User: The target is the (S)-ureidoglycine aminohydrolase cupin domain-containing protein from Candidatus Methylacidithermus pantelleriae.

Target sequence: MYLRPREREKALKREVHLGFFFPPKEKSRYGIPMSKGVAMKIQVQSHPPKEKLEALQVDQWPIWTKEPSRFPWHYDSSETCYILEGEALVTPLGANESVRIREGDLVHFPAGLSCHWEVVRPIRKRYRLGASPAQEP

Starting minibinder: QTLDYIEMTPEEAQKLLEELKKRPDAKVREYNNGPPGSKNKIRFIAIEVDGVEYIFMQEKTDDGKWENKPIIMIVPLNQ

Co-folded model of the target and the binder:
């Protein structure tokens, strides 16, 4: 049985009623990095021009692979990656929606981002850490 | 769109973590960023109970202890 988000929230309160009350999620009260604004936003450029990939020298970046799985992740430094194969849903901490990334996407994860990854098709990507490319219009 | 989160104090998060770990059906995993010896100051403790994964985010203090951040992720797993 699959529950909607609000029904899940009610069910979670019942499932873990070990004396805990879960406050409403109207806004962050504890200074937690959230997916608000450009600085904490995952940026995706689908099928970037070949010239851009060449200028970034993507073919020299190391390769990372991952089989279908679910895992949380935190970016101590930013990451730029180009998806060679596969598909994943990445959900920033505090976000209401996932960001889908897939073959042909150039993706930027900002430093400080915490998120949840769901790999739905085996991922192969080229990646570089510490680069700070802004979204290119 | 199945992921959610709940804000709570670090103390409340720790109490919940300990209560979930007491469940005989709890499955516990730890996730660390990067290789051993890295400057990873963030880790995650995931506890799966009854088809729901509760993910606690922890930060390493200067004295080497792990403290909960005031938030958890809730992931309903495949039903």
């Amino acid at each position: 049985m699959y529950l909607r988000p609000r029904e899940r929230e009610k069910a979670l309160k019942r499932e873990v009623h070990l004396g805990f009350f879960f406050p409403p999620k109207e806004k962050s009260r504890y200074g937690i990095p959230m997916s608000k604004g450009v600085a904490m936003k995952i940026q995706v450029q689908s099928h970037p021009p070949k010239e851009k990939l060449e200028a970034l020298q993507v073919d020299q970046w190391p390769i990372w692979t991952k089989e279908p799985s679910r895992f949380p992740w935190h970016y101590d430094s930013s990451e730029t990656c180009y998806i060679l194969e596969g598909e994943a849903l990445v959900t920033p901490l505090g976000a209401n929606e996932s960001v889908r990334i897939r073959e042909g996407d150039l993706v930027h994860f900002p430093a400080g981002l915490s998120c949840h990854w769901e790999v739905v098709r085996p991922i192969r990507k080229r990646y570089r850490l510490g680069a700070s490319p802004a979204q290119e219009p | 769109q199945t992921l959610d989160y709940i804000e709570m104090t670090p103390e409340e998060a720790q109490k919940l973590l300990e209560e979930l770990k007491k469940r005989p059906d709890a499955k516990v995993r730890e996730y660390n960023n990067g290789p051993p010896g890295s400057k990873n100051k963030i880790r995650f403790i995931a506890i799966e109970v009854d088809g729901v994964e509760y993910i606690f985010m922890q930060e390493k203090t200067d004295d080497g202890k792990w403290e909960n951040k005031p938030i958890i992720m809730i992931v309903p797993l495949n039903q």

All structures and binding effects here are computed predictions, presumably reasonable but unmeasured.

Does the binder swap P76R compromise recognition of the target?

Reply: No, predicted recognition is about the same. Binder Pro76 makes a backbone hydrogen bond to target Arg70, whereas arginine finds no steady partner. The binder shifts, and its Glu7 and Ile71 leave target Ile32, at no apparent cost. The starting design remains the template, the basis for further swaps.

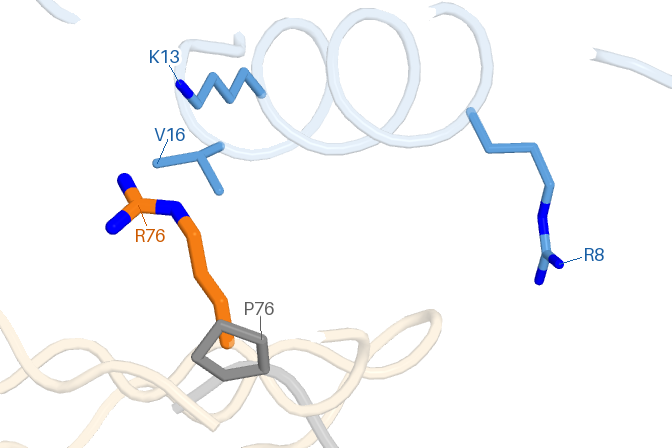
P76R near target Arg8, Lys13 and Val16, with the old side chain gray, the new one orange and target residues blue. Each close-up shows one of several predicted models, with close polar atoms joined by dashes; some don't hold up in repeat predictions, and the text doesn't count them.

User: Predict the direction in which P76L shifts affinity.

Reply: Upward; predicted affinity rises. The binder repositions, trading the bond to target Arg70 for packing against target Leu3. Since arginine brings no gain here, a nonpolar side chain may matter more than simply removing proline. P76L joins the template.

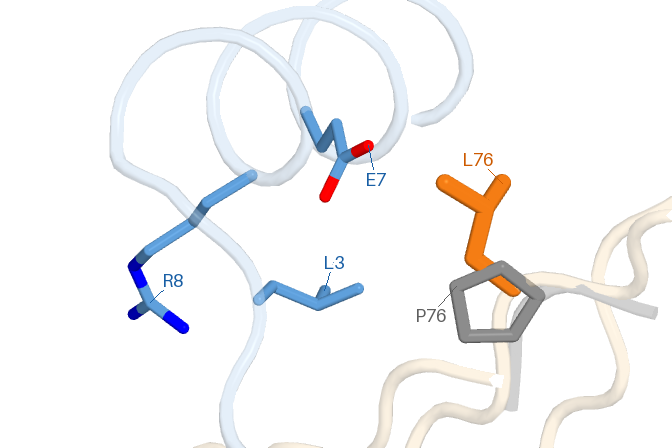
P76L with target Leu3, Glu7 and Arg8.

User: State how N33S alters the interaction with the target.

Reply: The modelled interaction is diminished. Asn33, in a binder loop, rests against target Trp73, while the shorter serine meets His74 instead. New contacts from binder Tyr5 to target Leu93 and binder Pro35 to target Tyr127 apparently do not compensate.

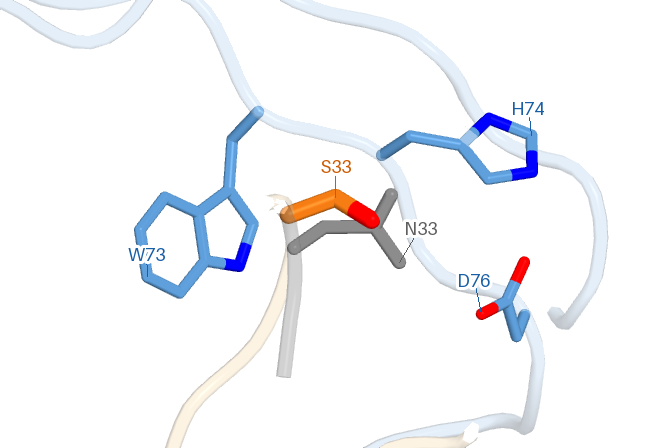
N33S beside target Trp73, His74 and Asp76.

User: Should F44V be avoided?

Reply: Yes, predicted binding drops sharply. From the binder's third strand, Phe44 lies against target Pro72, Trp73 and His74. Valine is probably too small to cover those rings, though this candidate has no reliable placement to inspect.

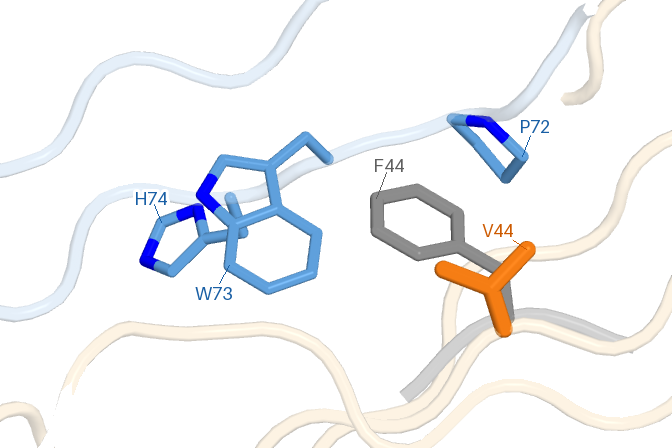
F44V laid onto the template's pose, with target Pro72, Trp73 and His74.

User: Is binding diminished in the Y5I+N33P candidate?

Reply: Yes, it is predicted to weaken. Binder Tyr5 contacts target Met34 and Gly94, and its backbone bonds to target Arg8; isoleucine, in a shifted pose, reaches only target Leu93. The new proline sits against target Trp73 and His74. Either swap could be responsible.

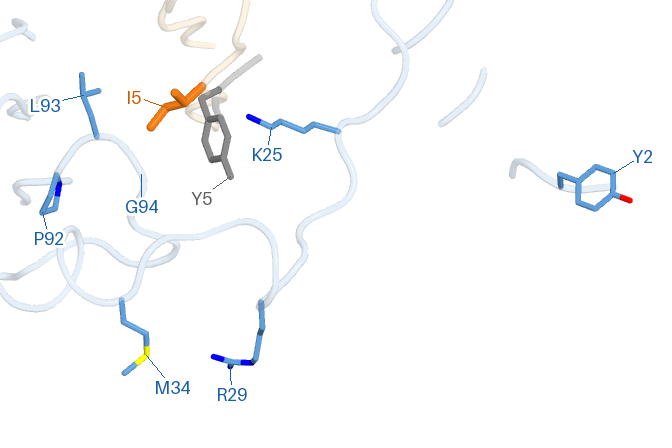
Y5I among target Lys25, Met34, Leu93 and Gly94.

User: Does N40S+M73F compromise recognition?

Reply: No, predicted recognition improves. Binder loop residue Asn40 only grazes target Asp76, but serine hydrogen-bonds to it. On the binder's sixth strand, Phe73 keeps methionine's contact with target Leu93 and adds Ser114. A hydroxyl plausibly suits the acid, and a broad ring the leucine, but neither swap can take the credit alone.

The pose also moves, bringing binder Gln1, Thr2 and Leu3 against target Glu97, Asn96 and Pro92, respectively. Some packing on target Ile32, Trp73 and Ser114 is lost elsewhere. Both swaps enter the template.

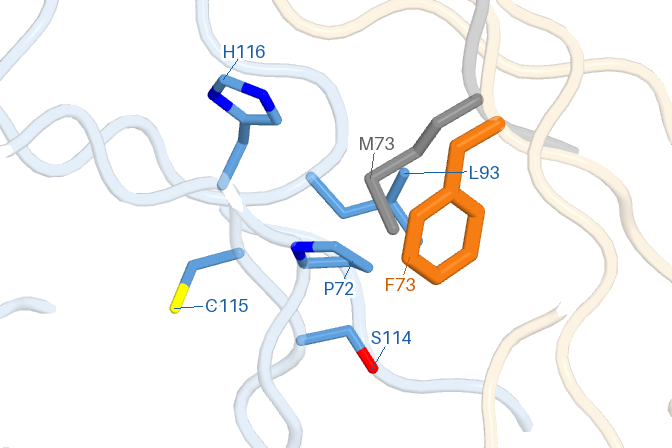
M73F with target Pro72, Leu93, Ser114 and His116.

User: Which way does I6L shift affinity?

Reply: Neither way; expected affinity hardly changes. On the binder's first strand, leucine keeps isoleucine's contact with target Phe22 and also reaches Glu15, while binder Leu76 regains target Leu3. The two similar side chains seem interchangeable, and the template keeps Ile6.

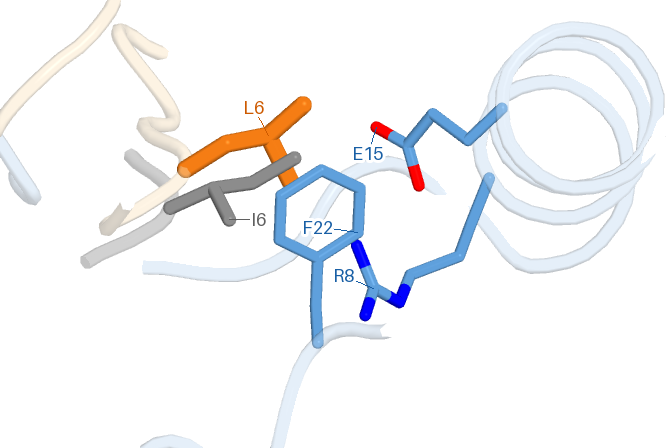
I6L near target Arg8, Glu15 and Phe22.

User: How does N33Y alter the interaction?

Reply: It is greatly diminished in the prediction. In this template, binder Asn33 lies against target His74 and hydrogen-bonds to its backbone and to target Asp76. Tyrosine yields no trustworthy pose, perhaps because its ring cannot fit where the small amide does.

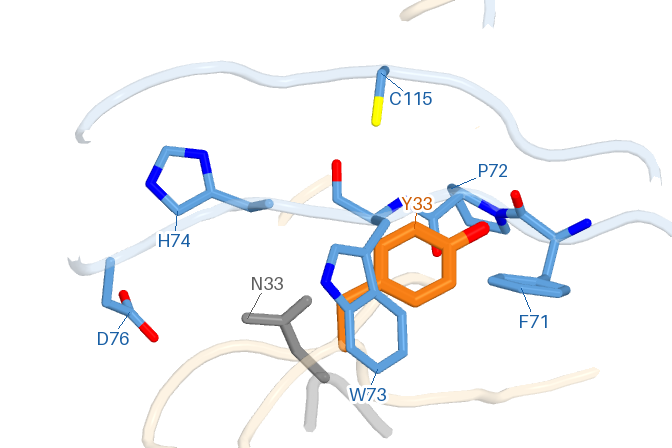
N33Y laid onto the template's pose, with target Trp73, His74 and Asp76.

User: Should Y31A+G34W be avoided?

Reply: Yes, computed binding falls steeply. Tyr31, on the binder's second strand, bonds to the backbone of target Arg70 and covers Phe71 and Pro72; alanine retains only Pro72. Binder Gly34 merely brushes target Trp73, while tryptophan engages it and His74.

Contacts with target Leu93 and Cys115 appear, but the binder's N-terminus releases target Pro92, Asn96 and Glu97. The missing tyrosine, the added bulk or both may be to blame.

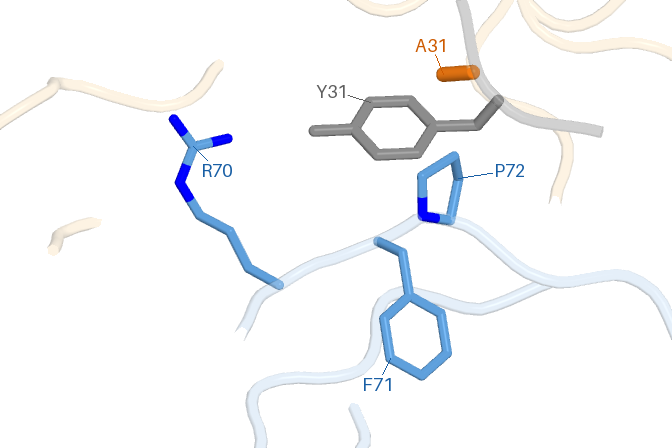
Y31A beside target Arg70, Phe71 and Pro72.

User: Is binding diminished with N33P alone?

Reply: Yes, modelled binding is diminished. Proline touches target Trp73 and His74 but cannot donate asparagine's hydrogen bonds to His74 and Asp76, which may explain the decline. The same N-terminal contacts also disappear.

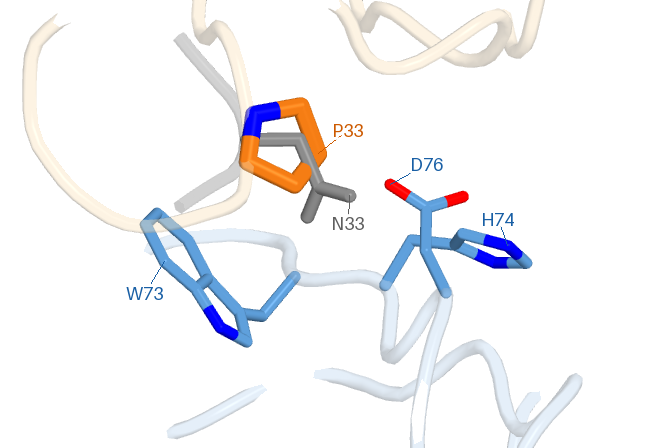
N33P with target Trp73, His74 and Asp76.

User: Does N33D+Y54V compromise recognition?

Reply: Yes, predicted recognition is severely compromised. Binder Asp33 loses asparagine's hydrogen bonds and only skims target Lys66 and Trp73; its charge may repel target Asp76. On the binder's fourth strand, Val54 loses tyrosine's faint contact with target Arg14 and could share the blame. The shifted pose adds packing on target Ile32 and Tyr127 without rescuing the candidate.

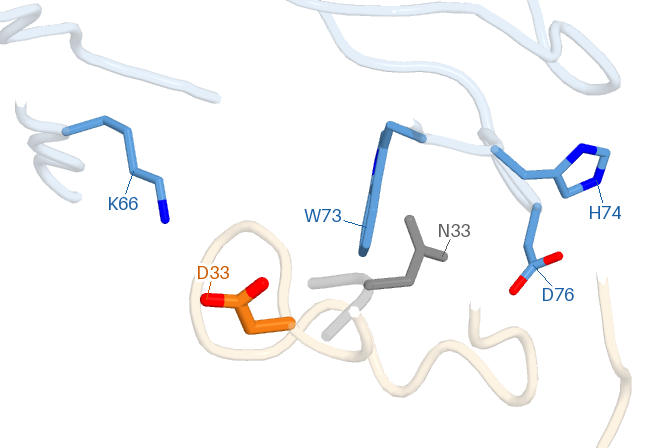
N33D near target Lys66, Trp73, His74 and Asp76.

User: Predict how K15L shifts affinity.

Reply: In neither direction; predicted affinity stays similar. Lys15, in the binder's first helix, leans on target Phe20, while leucine meets target Glu9, Leu12 and Lys13 in an altered pose. Gains, including a salt bridge from binder Glu12 to target Arg8, may offset lost contacts with target Tyr30 and Asp76. The template keeps Lys15.

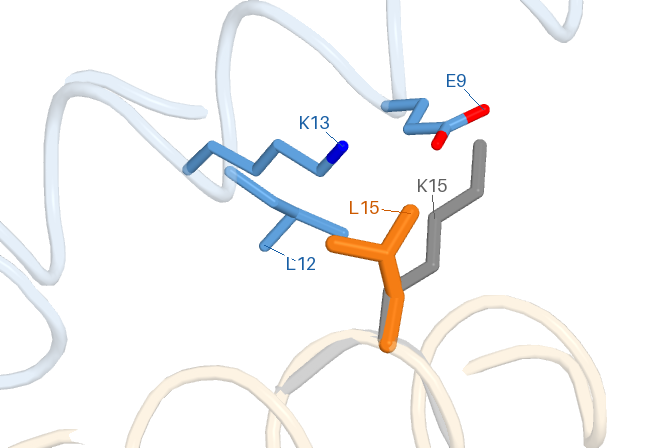
K15L with the old binder laid onto the new pose, beside target Glu9, Leu12 and Lys13.

User: State how Y5I alone alters the interaction.

Reply: The computed interaction is much weaker. Tyr5, on the binder's first strand, bonds to the backbone of target Glu26 and spans Met34, Leu93 and Gly94. Isoleucine keeps only target Leu93, probably for want of reach and a hydroxyl. The N-terminus again releases target Pro92, Asn96 and Glu97, and new contacts with target Arg8, Ser114 and Glu118 do not make up the difference.

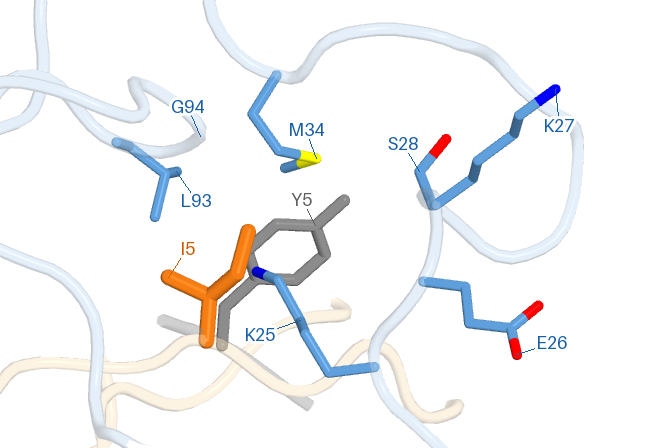
Y5I among target Glu26, Met34, Leu93 and Gly94.

User: Should P35Y be avoided?

Reply: No, it boosts predicted binding. Binder loop residue Pro35 scarcely reaches target Trp64, Trp73 and Tyr127. Tyrosine nestles against all of them and target Leu129, and hydrogen-bonds to target Glu79 and Lys125. Its ring appears to suit the pocket's aromatic walls, while a hydroxyl can both donate to an acid and accept from a lysine. P35Y joins the template.

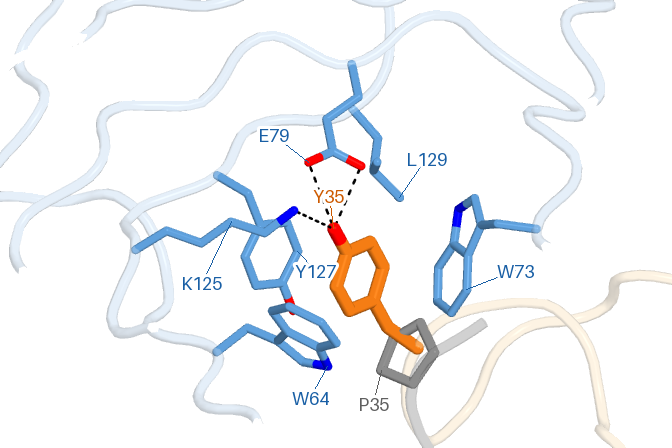
P35Y with target Trp64, Trp73, Glu79, Lys125, Tyr127 and Leu129.

User: Is binding diminished in the N33V candidate?

Reply: Yes, it is expected to fall. Valine lies against target Trp73 and His74, but the hydrogen bonds to His74 and Asp76 vanish. The pose moves and the same N-terminal contacts go. Roughly matching asparagine's size seems insufficient without its amide.

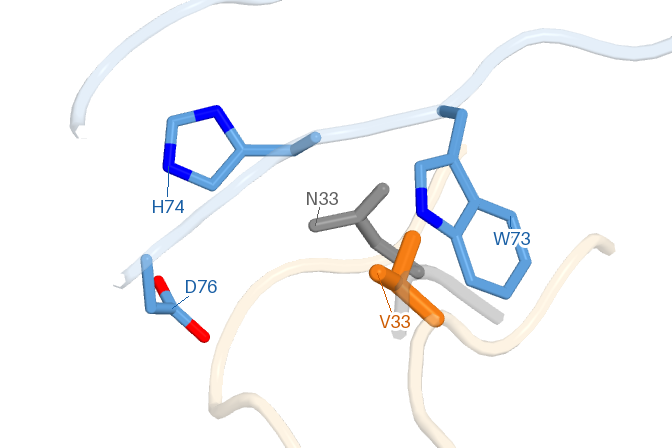
N33V beside target Trp73, His74 and Asp76.

User: Does N33R+F44Y compromise recognition?

Reply: Yes, predicted recognition suffers badly, and no dependable pose emerges. Arginine may be too long to reproduce asparagine's bonds to target His74 and Asp76, and tyrosine may force a hydroxyl into the packing at target Pro72, Trp73 and His74. Their effects cannot be separated.

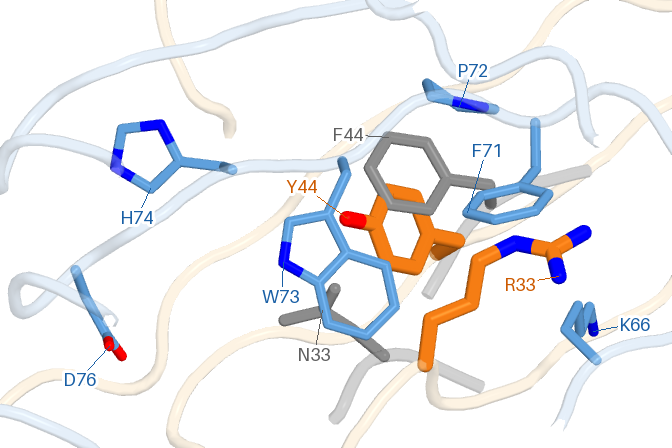
N33R+F44Y with target Pro72, Trp73, His74 and Asp76.

User: In which direction does E19T shift affinity?

Reply: Neither; modelled affinity is essentially unchanged. This position in the binder's first helix makes no lasting target contact as glutamate or threonine, which probably explains the indifference. The template keeps Glu19.

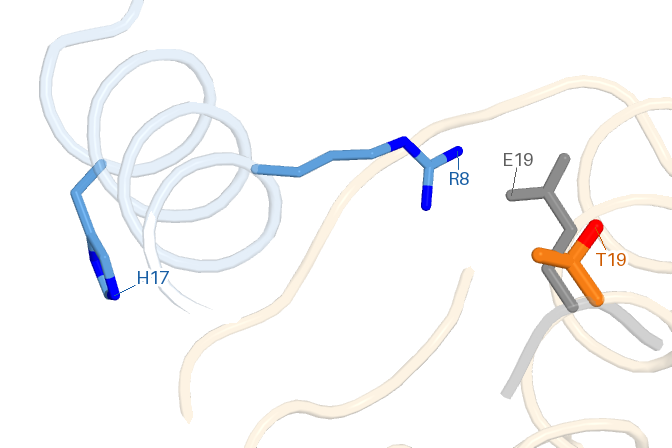
E19T with target Arg8 and His17.

User: Which design is best overall?

Reply: The template carrying P35Y+N40S+M73F+P76L. It is predicted to bind far better than the start, with a confidently modelled interface.

Its sequence: QTLDYIEMTPEEAQKLLEELKKRPDAKVREYNNGYPGSKSKIRFIAIEVDGVEYIFMQEKTDDGKWENKPIIFIVLLNQ

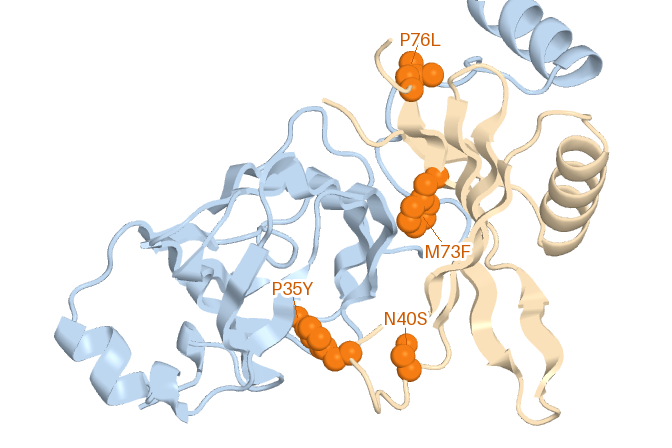
The whole final complex, target pale blue and binder pale orange, with side chains that differ from the start as orange spheres.

User: What does this target want from a binder?

Reply: The predictions favor aromatic rings along the target strand from Arg70 to His74, supplied by binder Tyr31 and Phe44, and a tyrosine at binder position 35 to fill the aromatic pocket and bond to target Glu79 and Lys125. Near target Asp76 they favor small, neutral hydrogen-bond donors, binder Asn33 and Ser40. Around target Leu93 they favor binder Tyr5 and Phe73, with the N-terminus lying alongside, although Ser40 and Phe73 are supported only as a pair. Binder Leu76 helps when introduced, but has no steady contact in the final complex.

They disfavor shrinking binder Tyr5 or Phe44 to branched aliphatic residues, and every candidate that replaces binder Asn33 fares worse, whether the substitute is smaller, nonpolar, bulky or charged. Binder positions 6, 15 and 19 tolerate the swaps tried but gain nothing from them.